Researcher: A proline follows two acidic residues in a loop of our target, the antibiotic biosynthesis monooxygenase from Nocardioides.

Target sequence: MTTRDVVVLMPEFVARPGLGPQLRERLQLLARLSRDEDGCLEYTLLEDPTDPCRFSLYERWADAGALADHDTTSYVREFVASFDQLLDEPLRVRRLRRADGRGAAPAPGCISS

Starting minibinder: MIKLSPAEIQESKDTLAFLRRWLPITEQYFDNKAKYMGGATPRDQRLRAQMKQEYLAKIDYLEKLLEANQ

Backbone model:
């Protein structure tokens, strides 16, 4: 069996007005619990210095199985269930891969601003 | 035609499953918010449309990529 690739996620959260501190506390707890999981390689909470309601995570998981196990924990499920109360927008989650060493050609039609 | 290794094929399948899981979660968020707020704001209607289109475009891209690498 081949080696499983590291999974990279970058979720972005936008708190409802006035709920930035509450969302930060929830994300801090989530990060602490997530870092104790066997398959968690990185779980870093980031904040936007220009927007007190906007946060990001940078997550690295050993493989897709580790991420799946993370998604089934009670604290992740509870956090997802709180989105309607805490967030002003749906969670945006990007699943990414390392660009280094990939053989795939760049996608044509990328639009620059 | 993009040629994928077996590991890249598996990664693409995992990403497709991820997108297919998160699209309905996103749609549910907007449904719940509209119900709670007594309707969708124009901002939320635009955001919902934009996010749905982004998910569907990525799903379509991966479906076609995987089909081409059978």

How do they meet?

Modeller: The binder's first helix lies across target strand residues V93 and R95 and that loop, D88 to P90, which its second helix also reaches. Every structure and binding effect here is predicted, not measured. Edited positions are the binder's, and the partners they touch are the target's. Each step is compared with the template, the best design so far.

Researcher: Take A to S at position 7, F to V at 18, Y to F at 29 and R to Y at 43. A7 grazes D5, F18 rests on L9, V93 and R95, Y29 hydrogen-bonds to the loop backbone, and R43 pairs with D88 and E89. Might this variant bind more poorly?

Modeller: Yes, much poorer binding is expected, with no reliable placement. Losing both the hydroxyl and the positive charge probably loosens the loop's hold.

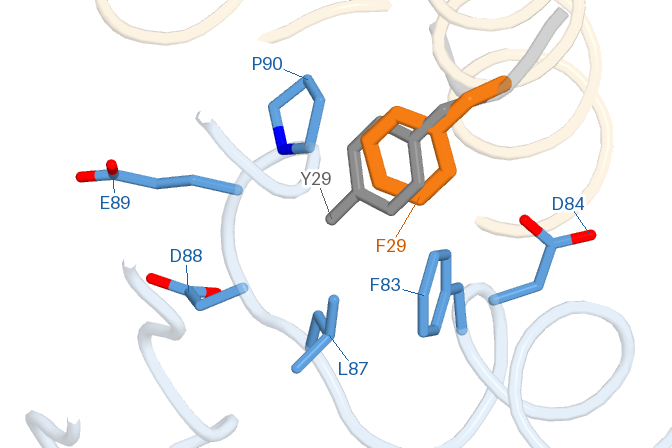
Y to F at position 29 on the template's pose, near target L87 to P90, with old side chain gray, new orange and target blue. Throughout, dashed lines are the polar contacts of just the one model drawn; the discussion ignores those that don't recur across predictions.

Researcher: Any penalty from A to K at position 7, E to Q at 8 and E to Q at 54? A7 brushes D5, E8 brushes R102 and G103, and E54 pairs with R92.

Modeller: A large predicted penalty, and no dependable pose. Each edit makes the binder more positive, which may suit these arginines badly.

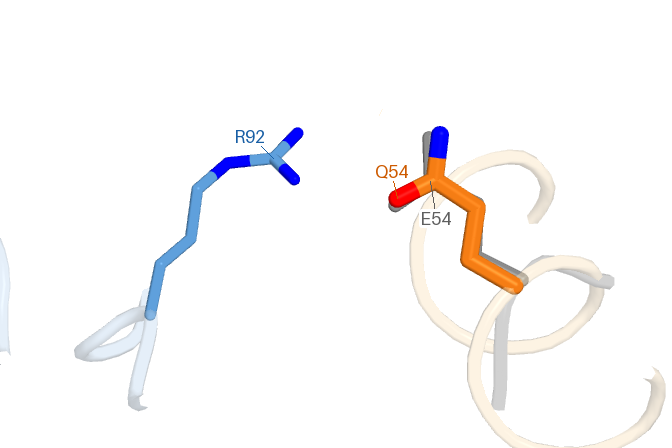
E to Q at position 54, overlaid beside target R92.

Researcher: Next are I to M at position 2, D to Y at 14, Y to V at 29 and N to K at 32. I2 is free, D14 skims A64 and R95, Y29 lies against F83 and the loop, and N32 hydrogen-bonds to D84. Harmful or helpful?

Modeller: Very harmful, apparently, as the model cannot settle the complex. Valine is probably too short to replace the ring.

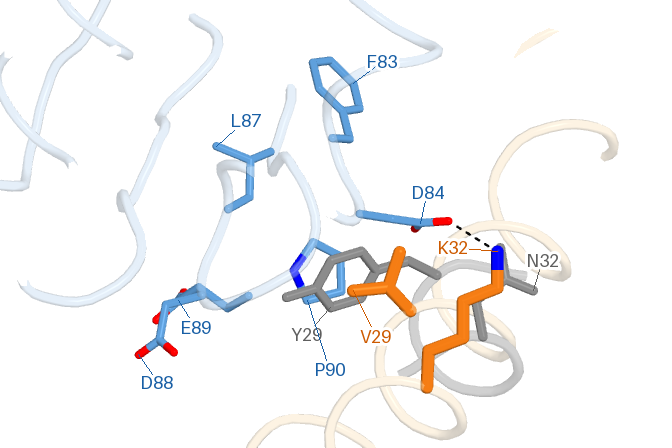
Y to V at position 29 and N to K at 32, near target F83, D84 and P90.

Researcher: Consider F to Q at position 18, Y to E at 29, K to I at 33 and M to Y at 51. F18 covers the strands, Y29 and K33 bind the loop, and M51 touches P90 and R92. Might binding weaken?

Modeller: Yes, it should fall sharply, and the placement is uncertain. Two aromatic rings become polar side chains, plausibly sacrificing hydrophobic packing.

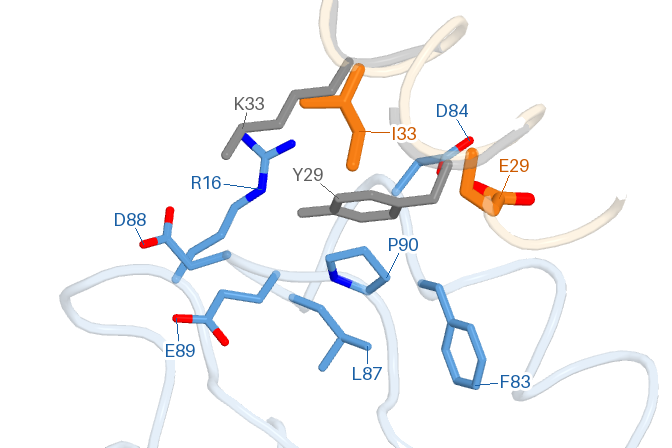
Y to E at position 29 and K to I at 33, overlaid near target D84 and D88.

Researcher: Any cost from I to R at position 2, E to D at 11, Y to E at 29 and L to I at 47? I2 has no partner, E11 pairs with R97 and R102, Y29 grips the loop, and L47 touches E89.

Modeller: A heavy predicted cost, with no trustworthy pose. Glutamate at 29 could be repelled by the target's D84 and E89.

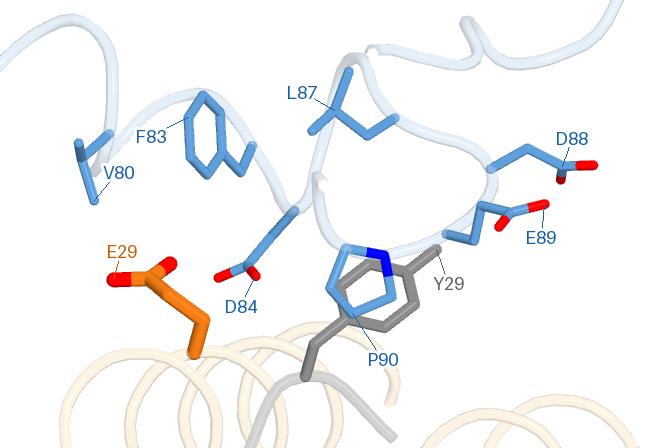
Y to E at position 29, near target D84, D88 and E89.

Researcher: What about E to Q at position 8, N to V at 32 and E to Q at 54? The old residues meet R102, D84 and R92 respectively, the first only lightly. Harmful or helpful?

Modeller: Strongly harmful in the prediction, which finds no clear docking. Valine's side chain cannot hydrogen-bond and glutamine cannot form a salt bridge, and either loss could matter.

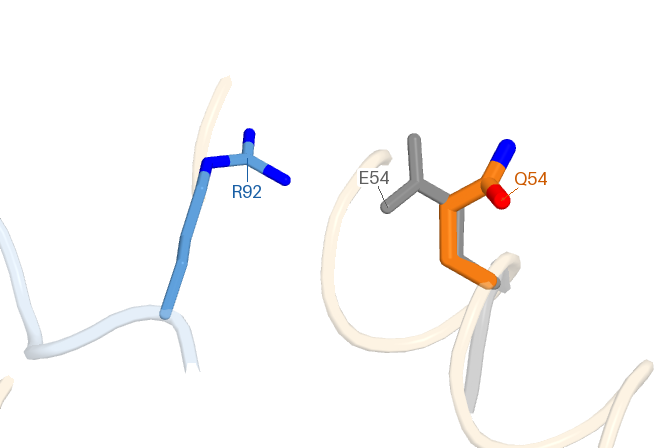
E to Q at position 54, overlaid next to target R92.

Researcher: Now Y to K at position 29, K to R at 33, Q to D at 50 and E to Q at 54. Y29 packs against the loop, K33 pairs with D88, Q50 is free, and E54 pairs with R92. Might this bind less well?

Modeller: Yes, far less well by prediction, without a settled pose. Lysine complements the loop's charge, but presumably cannot supply a ring's flat surface.

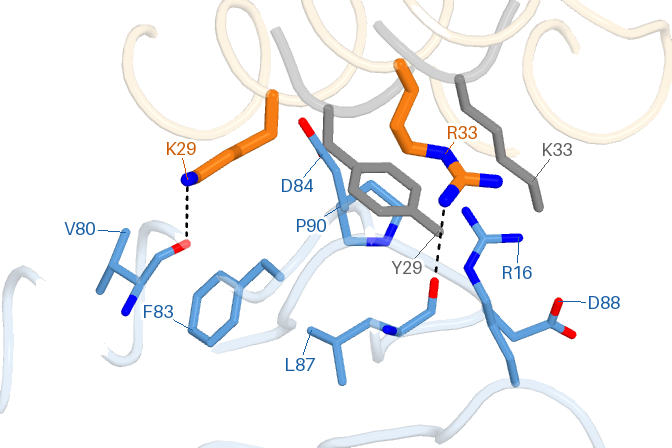
Y to K at position 29 and K to R at 33, near target F83, D84 and D88.

Researcher: Any penalty from I to V at position 2, F to L at 30, R to K at 43 and L to Q at 47? I2 is unengaged, F30 sits on P90, R43 binds D88 and E89, and L47 touches E89.

Modeller: Yes, a steep computed penalty, with the pose unresolved. Lysine keeps the charge but lacks arginine's spread of hydrogen-bond donors, and packing around the loop may suffer too.

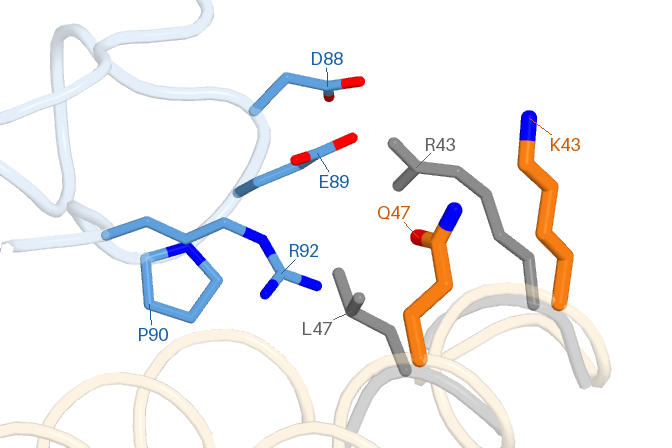
L to Q at position 47 and R to K at 43, overlaid near target D88 and E89.

Researcher: Then T to F at position 15, R to K at 21, Y to K at 29 and Q to D at 50. T15 touches R95, R21 pairs with D71, Y29 holds the loop, and Q50 has no partner. Harmful or helpful?

Modeller: Very harmful, apparently, and no pose is convincing. The missing tyrosine is a recurring suspect, though it never changes alone.

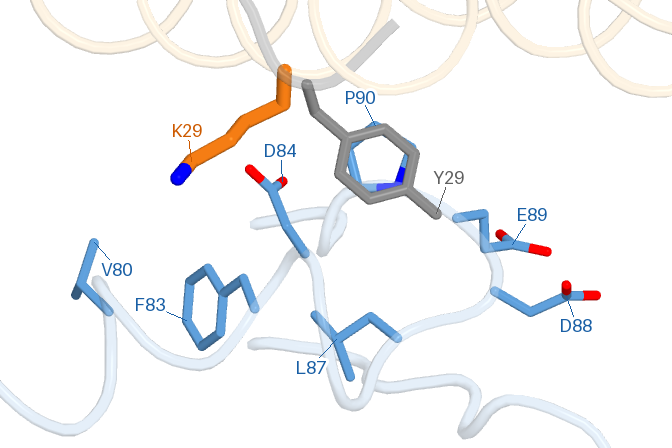
Y to K at position 29, near target F83, L87 and P90.

Researcher: Take I to P at position 2, S to T at 5, E to Q at 8 and W to H at 22. I2 and S5 are free, E8 grazes R102, and W22 rests on F83, L91 and V93. Might binding be poorer?

Modeller: Yes, much poorer binding is expected. The binder docks differently, and none of the new residues keeps a lasting contact. Histidine may be too small and polar for that hydrophobic patch.

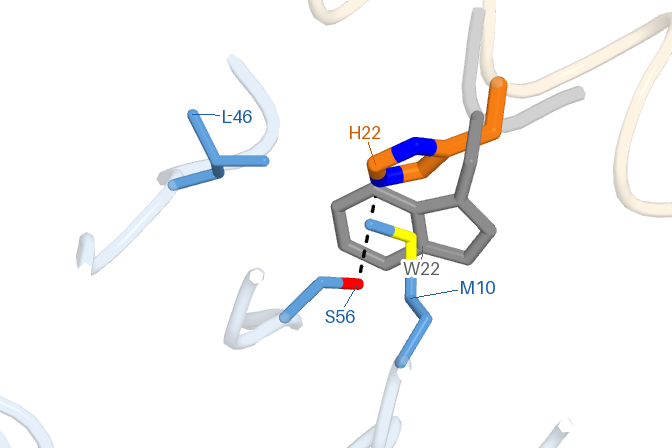
W to H at position 22, with the old binder laid onto the new pose, near target M10, L46 and S56.

Researcher: Any cost from E to Y at position 8, E to H at 11, K to Y at 33 and R to K at 43? E8 brushes R102, E11 pairs with R97 and R102, and K33 and R43 both bind D88.

Modeller: A large predicted cost, with no secure placement. Charge pairing probably weakens at both ends of the interface.

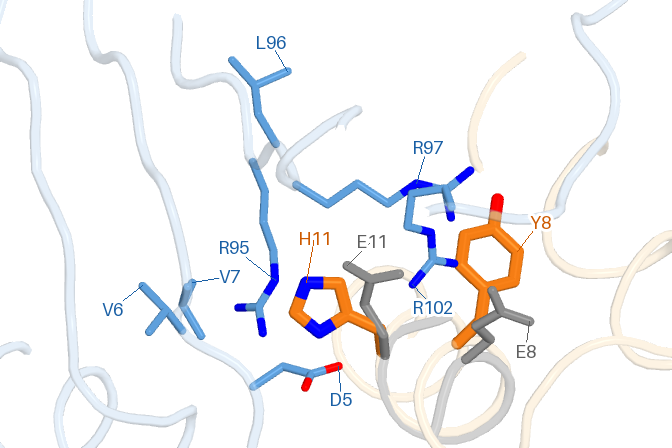
E to H at position 11 and E to Y at 8, overlaid near target R95, R97 and R102.

Researcher: How about D to E at position 14, F to L at 30 and R to H at 43? D14 skims A64 and R95, F30 covers P90, and R43 bridges D88 and E89. Harmful or helpful?

Modeller: Severely harmful, the prediction suggests, leaving the pose in doubt. Histidine is shorter and mostly neutral, so it is unlikely to replace arginine's salt bridges.

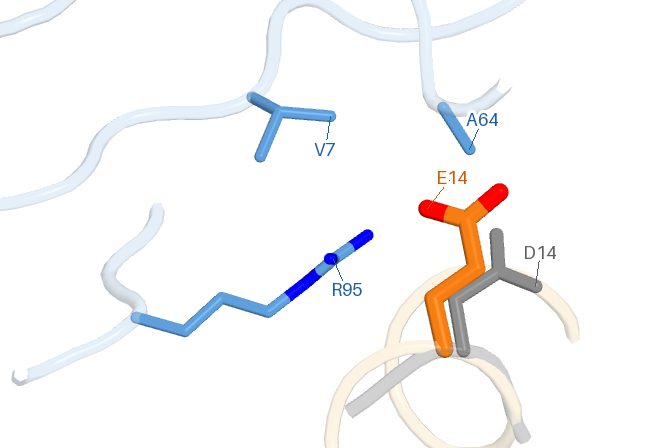
D to E at position 14, overlaid near target A64 and R95.

Researcher: Next come T to D at position 15, F to L at 18, R to M at 21 and T to R at 26. T15 touches R95, F18 covers the strands, R21 pairs with D71, and T26 meets P90. Might this bind more poorly?

Modeller: Yes, it should be far poorer, and no pose stands out. Methionine cannot pair with D71, and arginine may crowd P90.

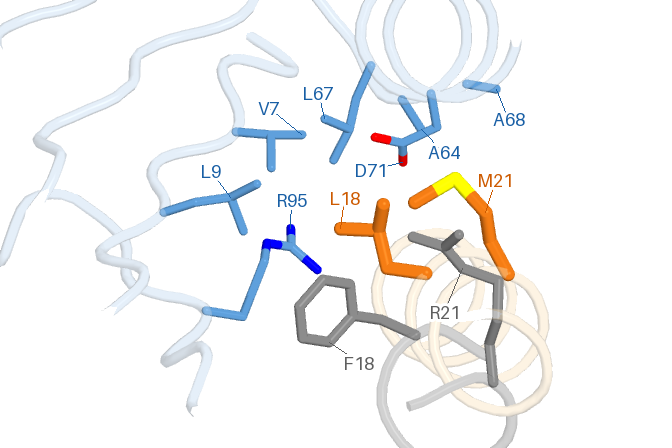
F to L at position 18 and R to M at 21, near target L9, D71 and R95.

Researcher: Any penalty from A to P at position 7, R to S at 43 and Q to L at 50? A7 grazes D5, R43 holds the acidic loop, and Q50 is free.

Modeller: Yes, a large one is predicted. The binder shifts pose, P7 and S43 have no stable partners, and L50 just brushes A64. Serine's short reach may release the loop, while proline could disturb the first helix.

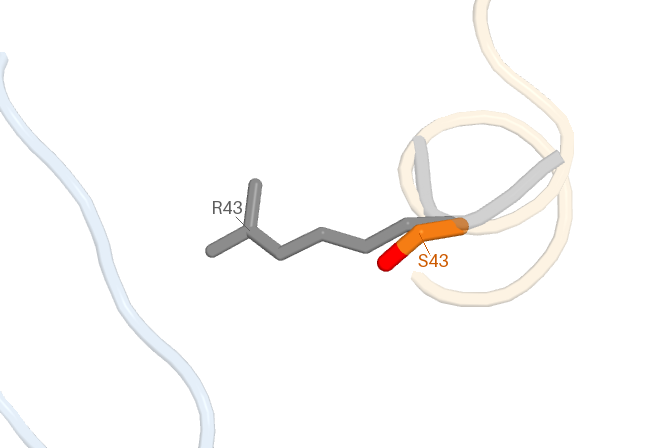
R to S at position 43, with the old binder laid onto the new pose and no target residue close enough to draw.

Researcher: Consider F to Y at position 18, R to H at 21, Y to R at 29 and N to L at 32. Their present partners include L9, D71, P90 and D84 respectively. Harmful or helpful?

Modeller: Very harmful, apparently, with no credible docking. Position 29 loses its ring and polar links to D71 and D84 probably go too, so the cause is unclear.

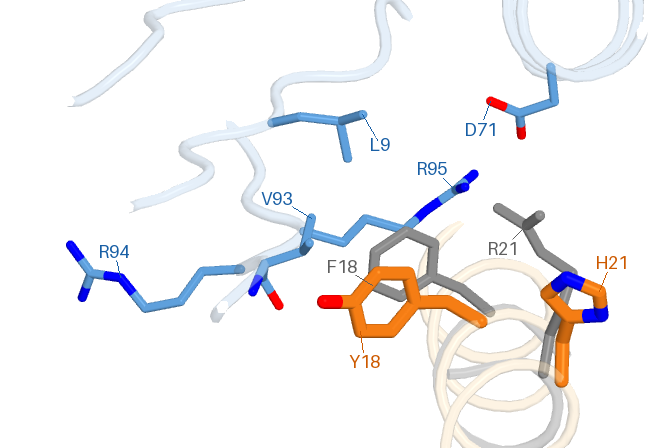
F to Y at position 18 and R to H at 21, overlaid near target L9, D71 and V93.

Researcher: Now T to E at position 15, R to K at 21, W to Y at 22 and M to D at 37. T15 touches R95, R21 pairs with D71, W22 rests on F83, L91 and V93, and M37 is free. Might binding weaken?

Modeller: No, it should bind better, and this becomes the template. E15 forms a salt bridge with R95, D37 forms one with R16, K21 retains D71, and Y22 sits on V93. Binder E11 swaps R97 for R95. The added acids plausibly help by matching target arginines, though no edit is isolated.

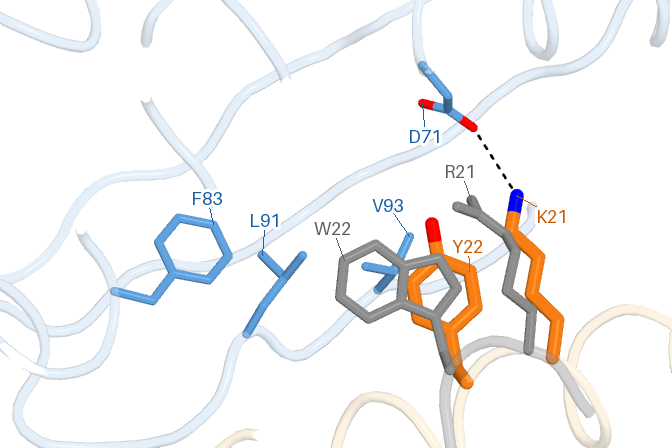
W to Y at position 22 and R to K at 21, near target D71, L91 and V93.

Researcher: Any cost from Y to W at position 22, T to F at 26 and F to H at 30? Y22 touches V93, while T26 and F30 both touch P90.

Modeller: A heavy predicted cost, with no reliable pose. Tryptophan fits in the starting design, so crowding or added polarity around P90 is the likelier explanation.

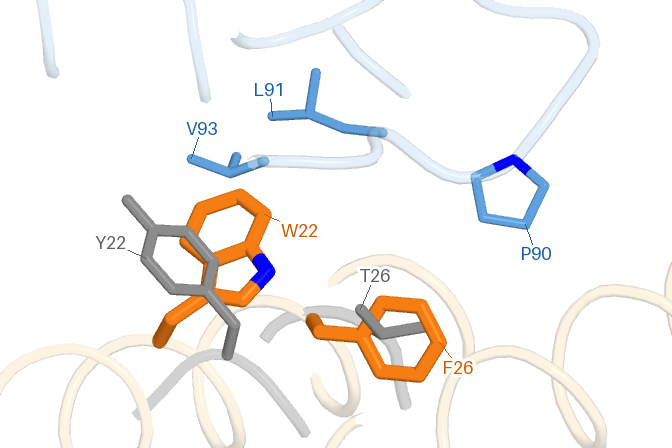
Y to W at position 22 and T to F at 26, near target P90, L91 and V93.

Researcher: Take S to A at position 12, P to E at 24 and Y to R at 36. S12 and P24 have no partners, and Y36 lies against D84 and Q85. Harmful or helpful?

Modeller: Helpful, apparently, so these edits join the template. R36 pairs with D84 and still touches Q85, despite sitting near the positive R16. Binder E11 returns to R97, and D14 pairs with R95. A12 and E24 stay clear of the target, but may steady the helix, particularly by removing proline. The credit could be shared.

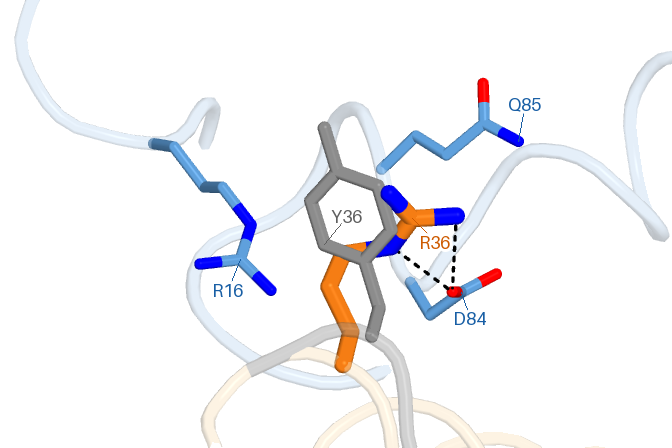
Y to R at position 36, near target R16, D84 and Q85.

Researcher: What about A to M at position 7, N to H at 32, D to S at 44 and E to K at 54? A7 grazes R4, N32 touches D84, D44 brushes D88, and E54 pairs with R92. Might this bind more poorly?

Modeller: Yes, much poorer binding is expected. M7 packs against R4 and H32 keeps D84, but S44 and K54 lose their partners, and binder K33 loses its backbone hydrogen bond to D88. Reversing the charge facing R92 is a likely culprit.

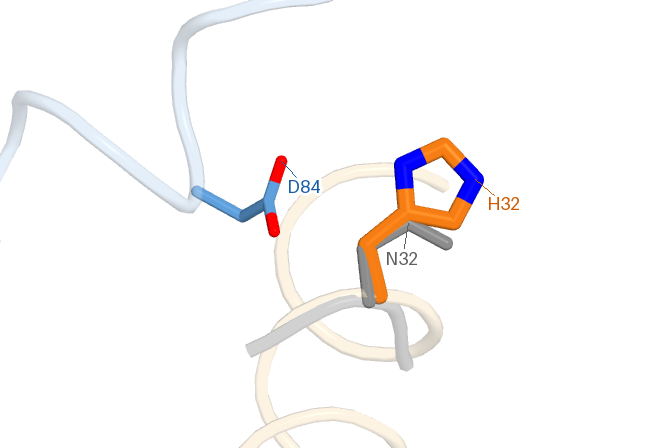
N to H at position 32, beside target D84.

Researcher: Which design is best overall, and what does this target want?

Modeller: The template carrying A12, E15, K21, Y22, E24, R36 and D37 is predicted to bind far better than the start, with a confidently modelled interface.

Final sequence: MIKLSPAEIQEAKDELAFLRKYLEITEQYFDNKAKRDGGATPRDQRLRAQMKQEYLAKIDYLEKLLEANQ

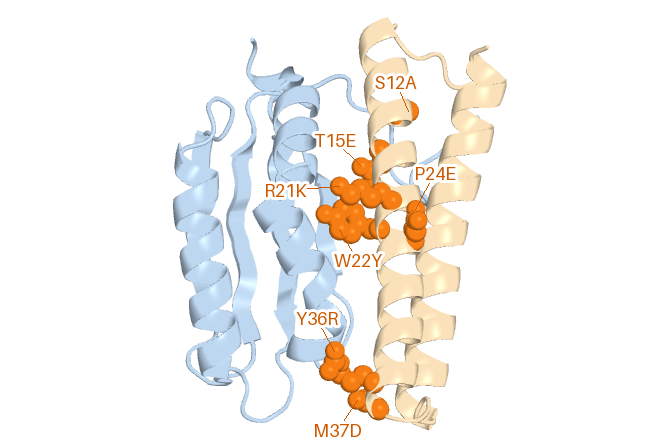
The final complex, target pale blue and binder pale orange, with side chains changed from the start as orange spheres.

Modeller: The predictions favor an aromatic core on the binder: F18 and Y22 over the target's strands, Y29 packing against the loop and hydrogen-bonding to its backbone, and F30 beside a small T26 on P90. Around it they favor matched charges, with binder acids at 11, 14 and 15 near target R97 and R95, at 37 facing R16 and at 54 facing R92. Basic side chains suit position 21 facing D71, 36 facing D84, and 33 and 43 at the D88 loop.

Since edits always come in groups, individual preferences remain inferences. The predictions argue against replacing binder Y29 or R43, even conservatively, shrinking the core's rings, crowding the target's P90, or removing the acid opposite its R92.